Scientist: The target is a putative vesicle-associated membrane-protein-associated protein from Medicago truncatula: MGEPVSVVKLKNQEDSLYLQIHPQELHFPFELKKQISISFQMSNKSDNYLAFKVKTTIPEKYCVRPNNGVVLPRSTCDIQVTMQAQKKAPPNMHCIDKFLIQSIVAKPGATTEDITSEMFFQDSGYKVEMCKLRVVYDAPPPNLPSPAQASEFDLLDIQAKDQISKLTMEINDGNEKNKKLQQELNIRKRMDKDECCIL

The starting nanobody, numbered sequentially along its chain, is: QVQLQESGGGLVQAGGSLRLSCAASGSIRIPNVMGWYRQAPGKLRELVAAIDAFGFPTYADSVKGRFTISRDNAKNTVYLQMNSLKAEDTAVYYCNAELSTLYDEYDYWGQGTQVTVSS

Predicted complex (target, then binder):
Amino acid sequence: MGEPVSVVKLKNQEDSLYLQIHPQELHFPFELKKQISISFQMSNKSDNYLAFKVKTTIPEKYCVRPNNGVVLPRSTCDIQVTMQAQKKAPPNMHCIDKFLIQSIVAKPGATTEDITSEMFFQDSGYKVEMCKLRVVYDAPPPNLPSPAQASEFDLLDIQAKDQISKLTMEINDGNEKNKKLQQELNIRKRMDKDECCIL
Amino acid sequence: QVQLQESGGGLVQAGGSLRLSCAASGSIRIPNVMGWYRQAPGKLRELVAAIDAFGFPTYADSVKGRFTISRDNAKNTVYLQMNSLKAEDTAVYYCNAELSTLYDEYDYWGQGTQVTVSS
Repeated sequence: MGEPVSVVKLKNQEDSLYLQIHPQELHFPFELKKQISISFQMSNKSDNYLAFKVKTTIPEKYCVRPNNGVVLPRSTCDIQVTMQAQKKAPPNMHCIDKFLIQSIVAKPGATTEDITSEMFFQDSGYKVEMCKLRVVYDAPPPNLPSPAQASEFDLLDIQAKDQISKLTMEINDGNEKNKKLQQELNIRKRMDKDECCIL
Repeated sequence: QVQLQESGGGLVQAGGSLRLSCAASGSIRIPNVMGWYRQAPGKLRELVAAIDAFGFPTYADSVKGRFTISRDNAKNTVYLQMNSLKAEDTAVYYCNAELSTLYDEYDYWGQGTQVTVSS
């Protein structure tokens, strides 16, 4: 029943032998002053019991439920992530927070109570697979009118395609300017010693 | 308040090696990202390498295979091993740390250390 763990590449979901994670980025529909909950799925594509542990770079900001456990053979587990209420948005909606999901092949019949943190250490004797998920803050969706009629929907589609093309060009220009301004800001922070460490 | 202390810069012959170190002090939290940027005269500052708290590195294409970034979370220190140095690696190298807290994100910079690669 317990198959030997083979050597696997530890980089992304495409290299994982057993546990697939969807989506590959955690998108929060960002709103100030309220908690925001999202979920992602872990699918066990094997006949093994897979133990997992979820870590984050900033534990006080996120509540993860469950943050460890066992995914049964051929089963899916949903993970809920709740972000604590934020008082302000970061510049450019940039988020540096990350989650790490560790998984191992556990003994048949393993339960969550069998899982210890030491099982996920590199020197534990288990082959630990890892998947990193980055956090992305989504701007609130635009308030789009509902399609009412097929003819009206066709017109909106044409206008949307044209608008998408124009916005894509504007986004590319803005990204270049933003990169230059961020570089300039970092230089200014270095030159202004009395402000760079507080902000 | 986080302070970054850089060391290891200097003058080296082309093809040589240097190891940069940067220790972060003044915070009980491990920075989410630590890394190195560089700026040569007349150029914009560019990312060289960064490494997150989980140990996953990112490299600029110009240094892949030659530079290795690592970090020791127990010491809040990041290292940049620079091998096969070229004249175009000559620049001021800046340590950077990004720290996320419950409510805020902070971006800290070192003073910079000069790396000069002579032919």

Colleague: All structures and binding outcomes here come from computational prediction, not measurement.

Scientist: The first mutant combines F54L, S100T and L102A. In CDR2, F54 lies against target K55 to T57 and K98 to L100. In CDR3, S100 touches target I96 and hydrogen-bonds to D97, while L102 meets target E60, K61, Q84 and Q86.

Colleague: Predicted affinity falls sharply, and no reliable pose emerges. Shrinking two hydrophobic side chains probably costs packing, so the starting sequence remains the working design.

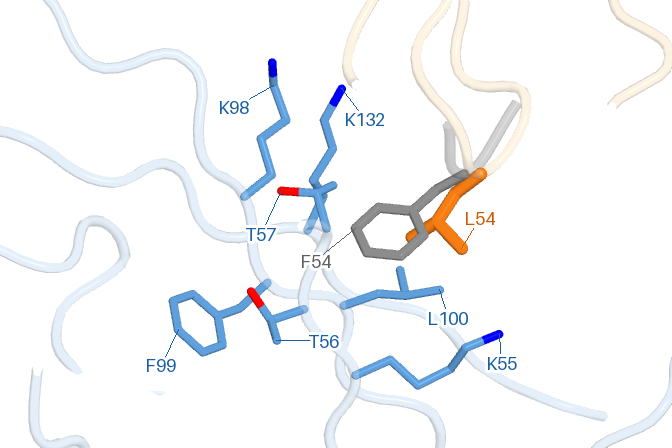
F54L on the earlier pose near target T57, K98 and L100, with the old side chain gray, the new one orange and target residues blue. Each close-up shows one of several predicted models, with close polar atoms joined by dashes; some don't hold up in repeat predictions, and the text doesn't count them.

Scientist: What about I28S, S100A and E105Q? I28 in CDR1 has no stable contact, S100 meets target I96 and D97, and E105 sits near that same aspartate.

Colleague: Predicted binding is improved, making this the working design. In a shifted pose, A100 keeps target I96, while Q105 packs against P90 and I96 and hydrogen-bonds to the backbone of H94 and I96. Replacing an acid with an amide plausibly relieves repulsion from D97, though the edits share the credit.

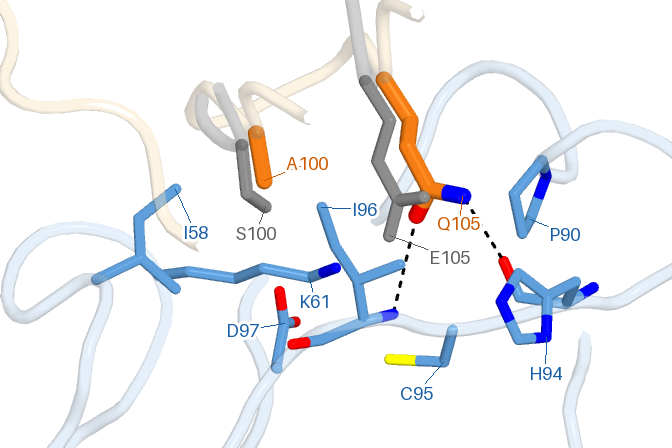
E105Q and S100A near target P90, H94, I96 and D97.

Scientist: And Y59H with L102Y? Y59 makes no lasting contact; L102 rests against target E60, K61 and Q84, with a backbone hydrogen bond to Q86.

Colleague: That ranks far worse, without a dependable pose. Tyrosine may be too bulky for leucine's site.

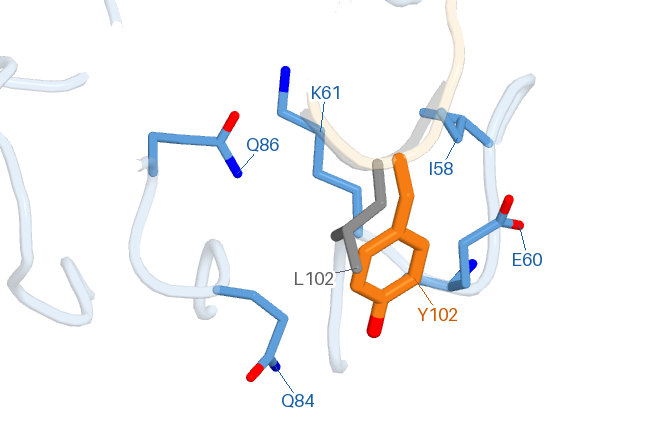
L102Y on the earlier pose, beside target E60, K61 and Q84.

Scientist: Take Y103E and Q105M. Y103 leans on target K87, and Q105 bonds to the target backbone at H94 and I96.

Colleague: The modelled interaction gets much weaker, and its geometry is uncertain. Methionine cannot reproduce the amide's hydrogen bonds, and glutamate, although opposite in charge to lysine, lacks a ring to lay against it.

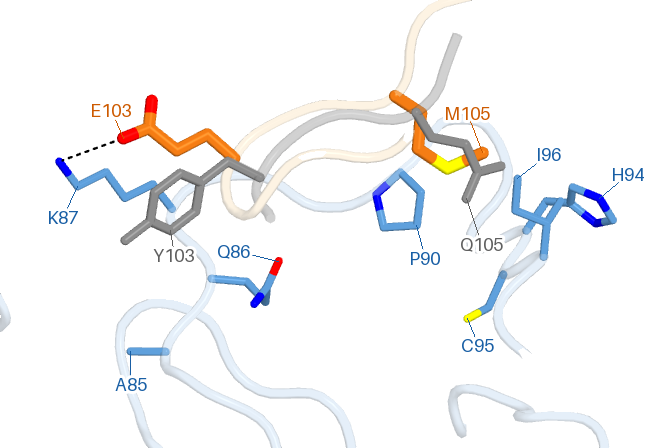
Q105M and Y103E with target K87, H94 and I96.

Scientist: How do F56N and Y103L fare? F56, in CDR2, covers target L100, M130 and K132, and Y103 touches target K87.

Colleague: They give a much poorer predicted binder with no trustworthy placement. Both remove aromatic rings, which can pack against the hydrocarbon stretch of a lysine.

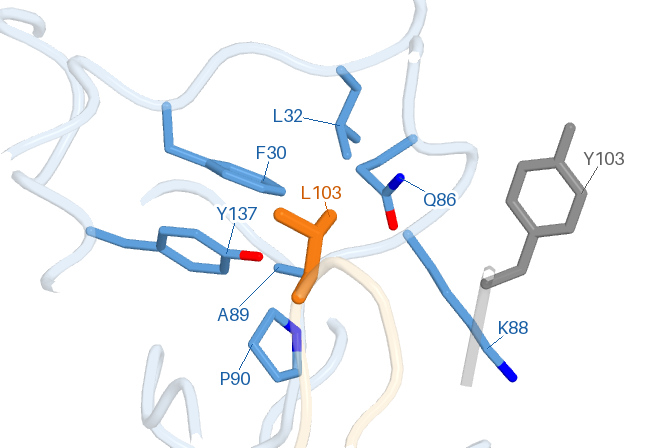
Y103L on the earlier pose, near target Q86, K88 and P90.

Scientist: Within CDR3, consider Y103P, Q105N and Y106N. Y103 meets target K87, Q105 meets target P90, H94 and I96, and Y106 has no regular partner.

Colleague: Predicted binding is greatly reduced, and the pose is unresolved. Proline could distort the loop, and the shorter asparagine at 105 may not reach the target backbone.

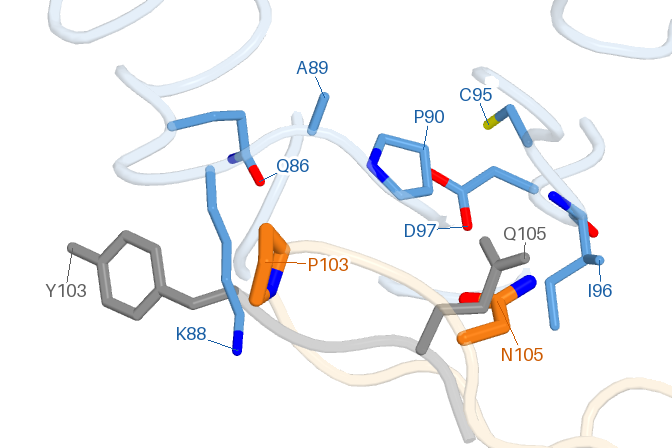
Q105N and Y103P on the earlier pose, near target Q86, P90 and I96.

Scientist: What of F56S and Y103Q, replacing the rings on target L100, M130 and K132, and on target K87?

Colleague: Predicted affinity falls steeply, with no convincing pose. Polar side chains probably cannot supply the same packing, though I cannot say which loss matters more.

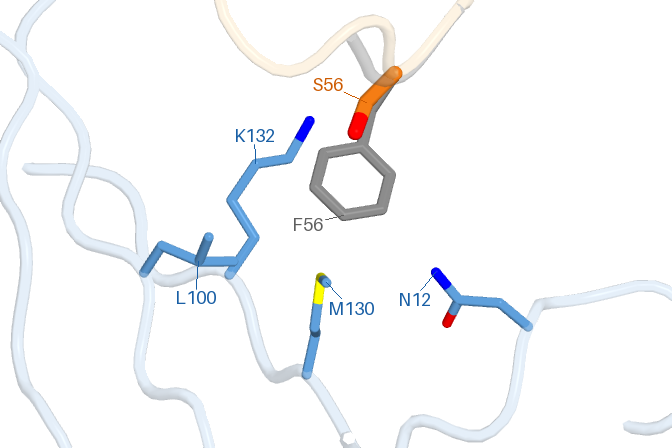
F56S on the earlier pose, facing target L100, M130 and K132.

Scientist: V33D and P57E add acids to CDR1 and CDR2. Neither old residue consistently touches the target.

Colleague: This mutant ranks better and becomes the working design. The pose is different, but neither acid has a steady partner, so the contacts do not explain the gain.

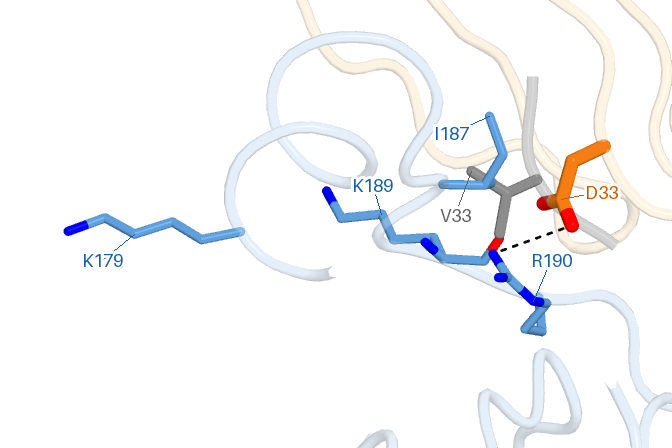
V33D with target K179, K189 and R190.

Scientist: Now R29Y, F56I and L102G. R29 forms a salt bridge with target E60, F56 touches target M130 and K132, and L102 meets target E60, K61, Q84 and Q86.

Colleague: The modelled interaction gets far weaker. In a different pose, I56 packs against target L100 and M130, but Y29 and G102 hold no stable contacts. Losing both the charge pair and the leucine around target E60 is a likely cause.

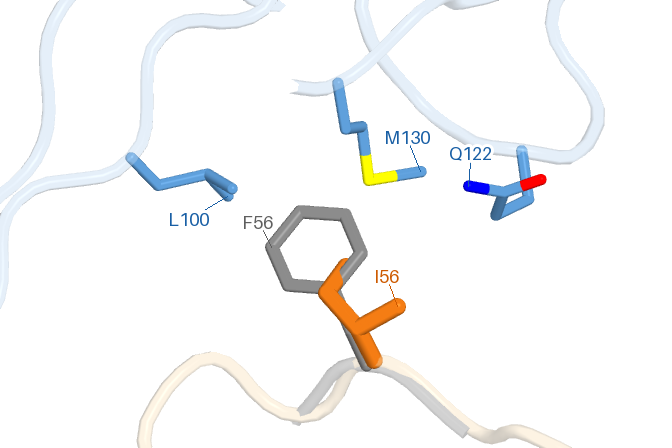
F56I near target L100 and M130, with the old binder laid onto the new pose.

Scientist: Suppose F54Y accompanies Y103E. F54 currently contacts target T57, L100, K132 and D192; Y103 contacts target Q86 and K87.

Colleague: It ranks much worse and yields no reliable pose. The added hydroxyl may be awkward to bury, but Y103E also appeared in an earlier losing mutant and could be responsible.

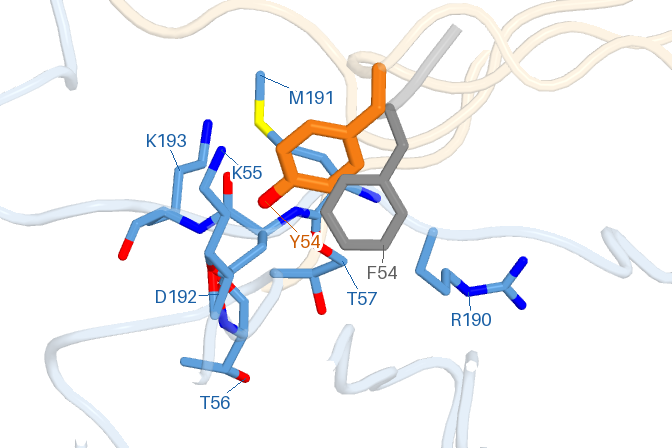
F54Y on the earlier pose, near target T57, M191 and D192.

Scientist: What happens with F54L, F56Y and T58I, all in CDR2? F54 has those same partners, F56 meets target M130 and K132, and T58 touches target R188.

Colleague: Predicted binding is heavily reduced, leaving the placement uncertain. Even these conservative swaps may upset the fit of the two phenylalanines, although T58I could contribute.

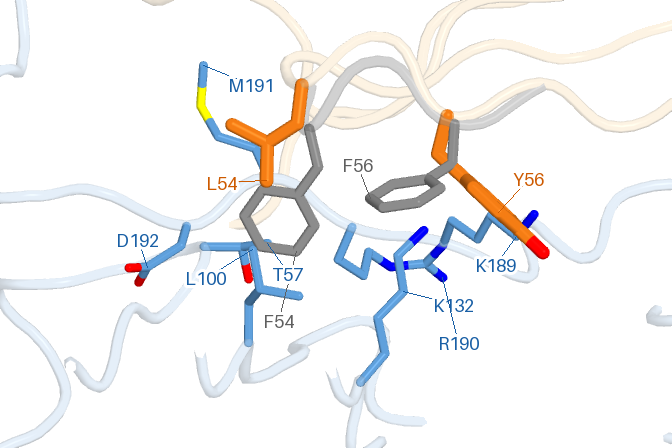
F54L and F56Y on the earlier pose, with target T57, L100 and K132.

Scientist: And D52S with D104E? D52 forms a salt bridge with target K132, and D104 with target K88.

Colleague: That is a far poorer predicted binder, with no settled pose. Serine removes one charge pair, and the longer glutamate may misalign the other.

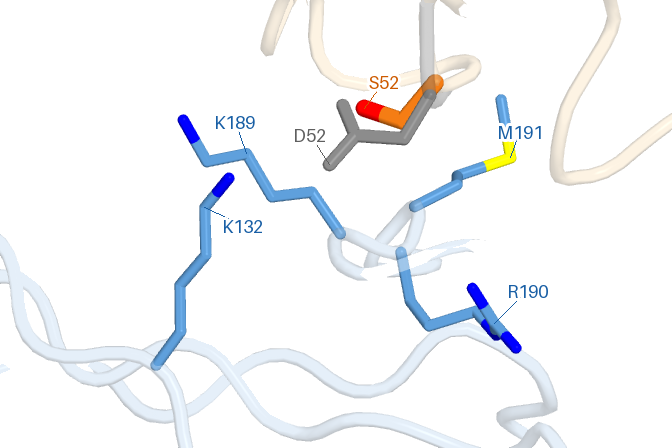
D52S on the earlier pose, near target K132.

Scientist: How about N32I and A53I? N32, in CDR1, hydrogen-bonds to the backbone of target T57, while A53 has no persistent contact.

Colleague: Predicted affinity rises, and this becomes the working design. The pose shifts: I32 packs against target T57, I58 and I96, I53 just grazes T57, and binder D52 gains contact with target K98. Covering the two target isoleucines with a hydrophobic side chain seems to outweigh the lost hydrogen bond.

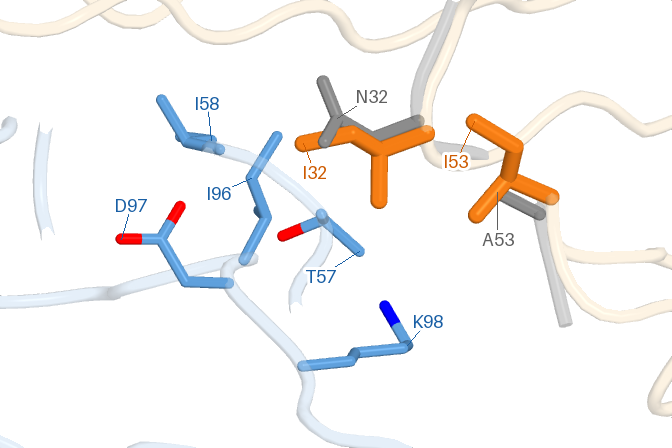
N32I and A53I near target T57, I58 and I96, with the old binder laid onto the new pose.

Scientist: Then I32N with G55D? I32 sits on target T57, I58 and I96, and G55 brushes target V8 and K9.

Colleague: The modelled interaction gets weaker. N32 only skims target T57 and I58, and D55 finds no steady partner. As the pose shifts, binder I53 picks up target M191, but binder D52 and L102 lose target K98 and Q84, respectively. That supports isoleucine at 32, though G55D clouds the comparison.

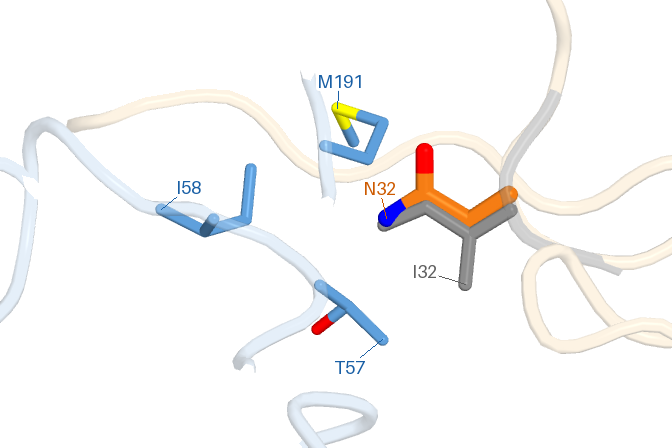
I32N near target T57 and I58, with the old binder laid onto the new pose.

Scientist: Consider G55D, E98I and D104G. G55 lightly touches target V8 and K9, E98 rests on target I96, and D104 pairs with target K88.

Colleague: Predicted binding is much reduced. I98 still touches target I96, but D55 and G104 lack stable partners. The shifted binder gains contacts with target S165, M169 and D173, while losing I32 on target I58, A100 on target I96 and D33's salt bridge to target K98. Removing the charge pair with K88 may help loosen the original site.

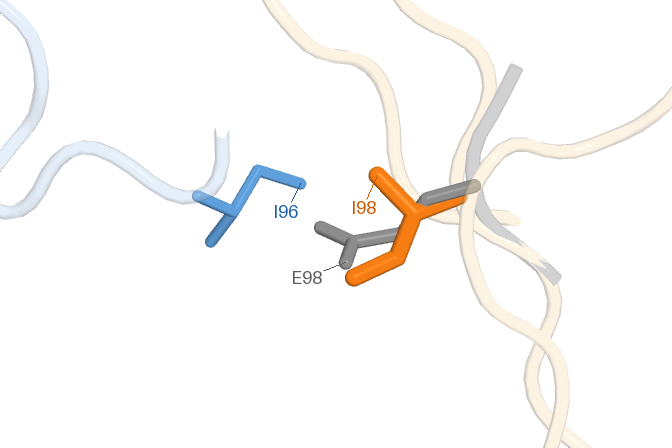
E98I beside target I96, with the old binder laid onto the new pose.

Scientist: Which design comes out best overall?

Colleague: The working design carrying I28S, N32I, V33D, A53I, P57E, S100A and E105Q. It ranks far better than the start, with a confidently predicted interface: QVQLQESGGGLVQAGGSLRLSCAASGSSRIPIDMGWYRQAPGKLRELVAAIDIFGFETYADSVKGRFTISRDNAKNTVYLQMNSLKAEDTAVYYCNAELATLYDQYDYWGQGTQVTVSS

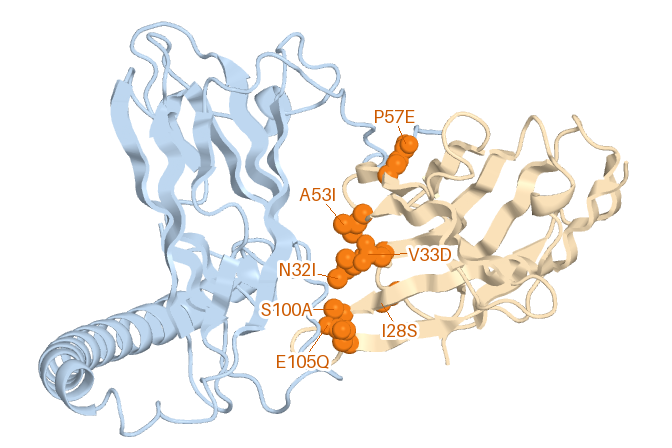
The final complex, with the target pale blue, the binder pale orange and side chains that differ from the start as orange spheres.

Scientist: So what does this target want from a binder?

Colleague: The predictions favor hydrophobic packing supported by charge pairs. On the binder, that means I32 and a small A100 against target I58 and I96, F54 and F56 around target L100, L102 beside target K61 and Q84, and Y103 on target K87. Binder D33, D52 and D104 pair with target K98, K132 and K88, respectively, and binder R29 with target E60. Neutral Q105 suits the target backbone at H94 and I96.

The predictions disfavor an acid at binder 105, near target D97, as well as replacing those aromatic rings, resizing L102 or removing the salt bridges. Because every mutant combines edits, each positional preference remains an inference.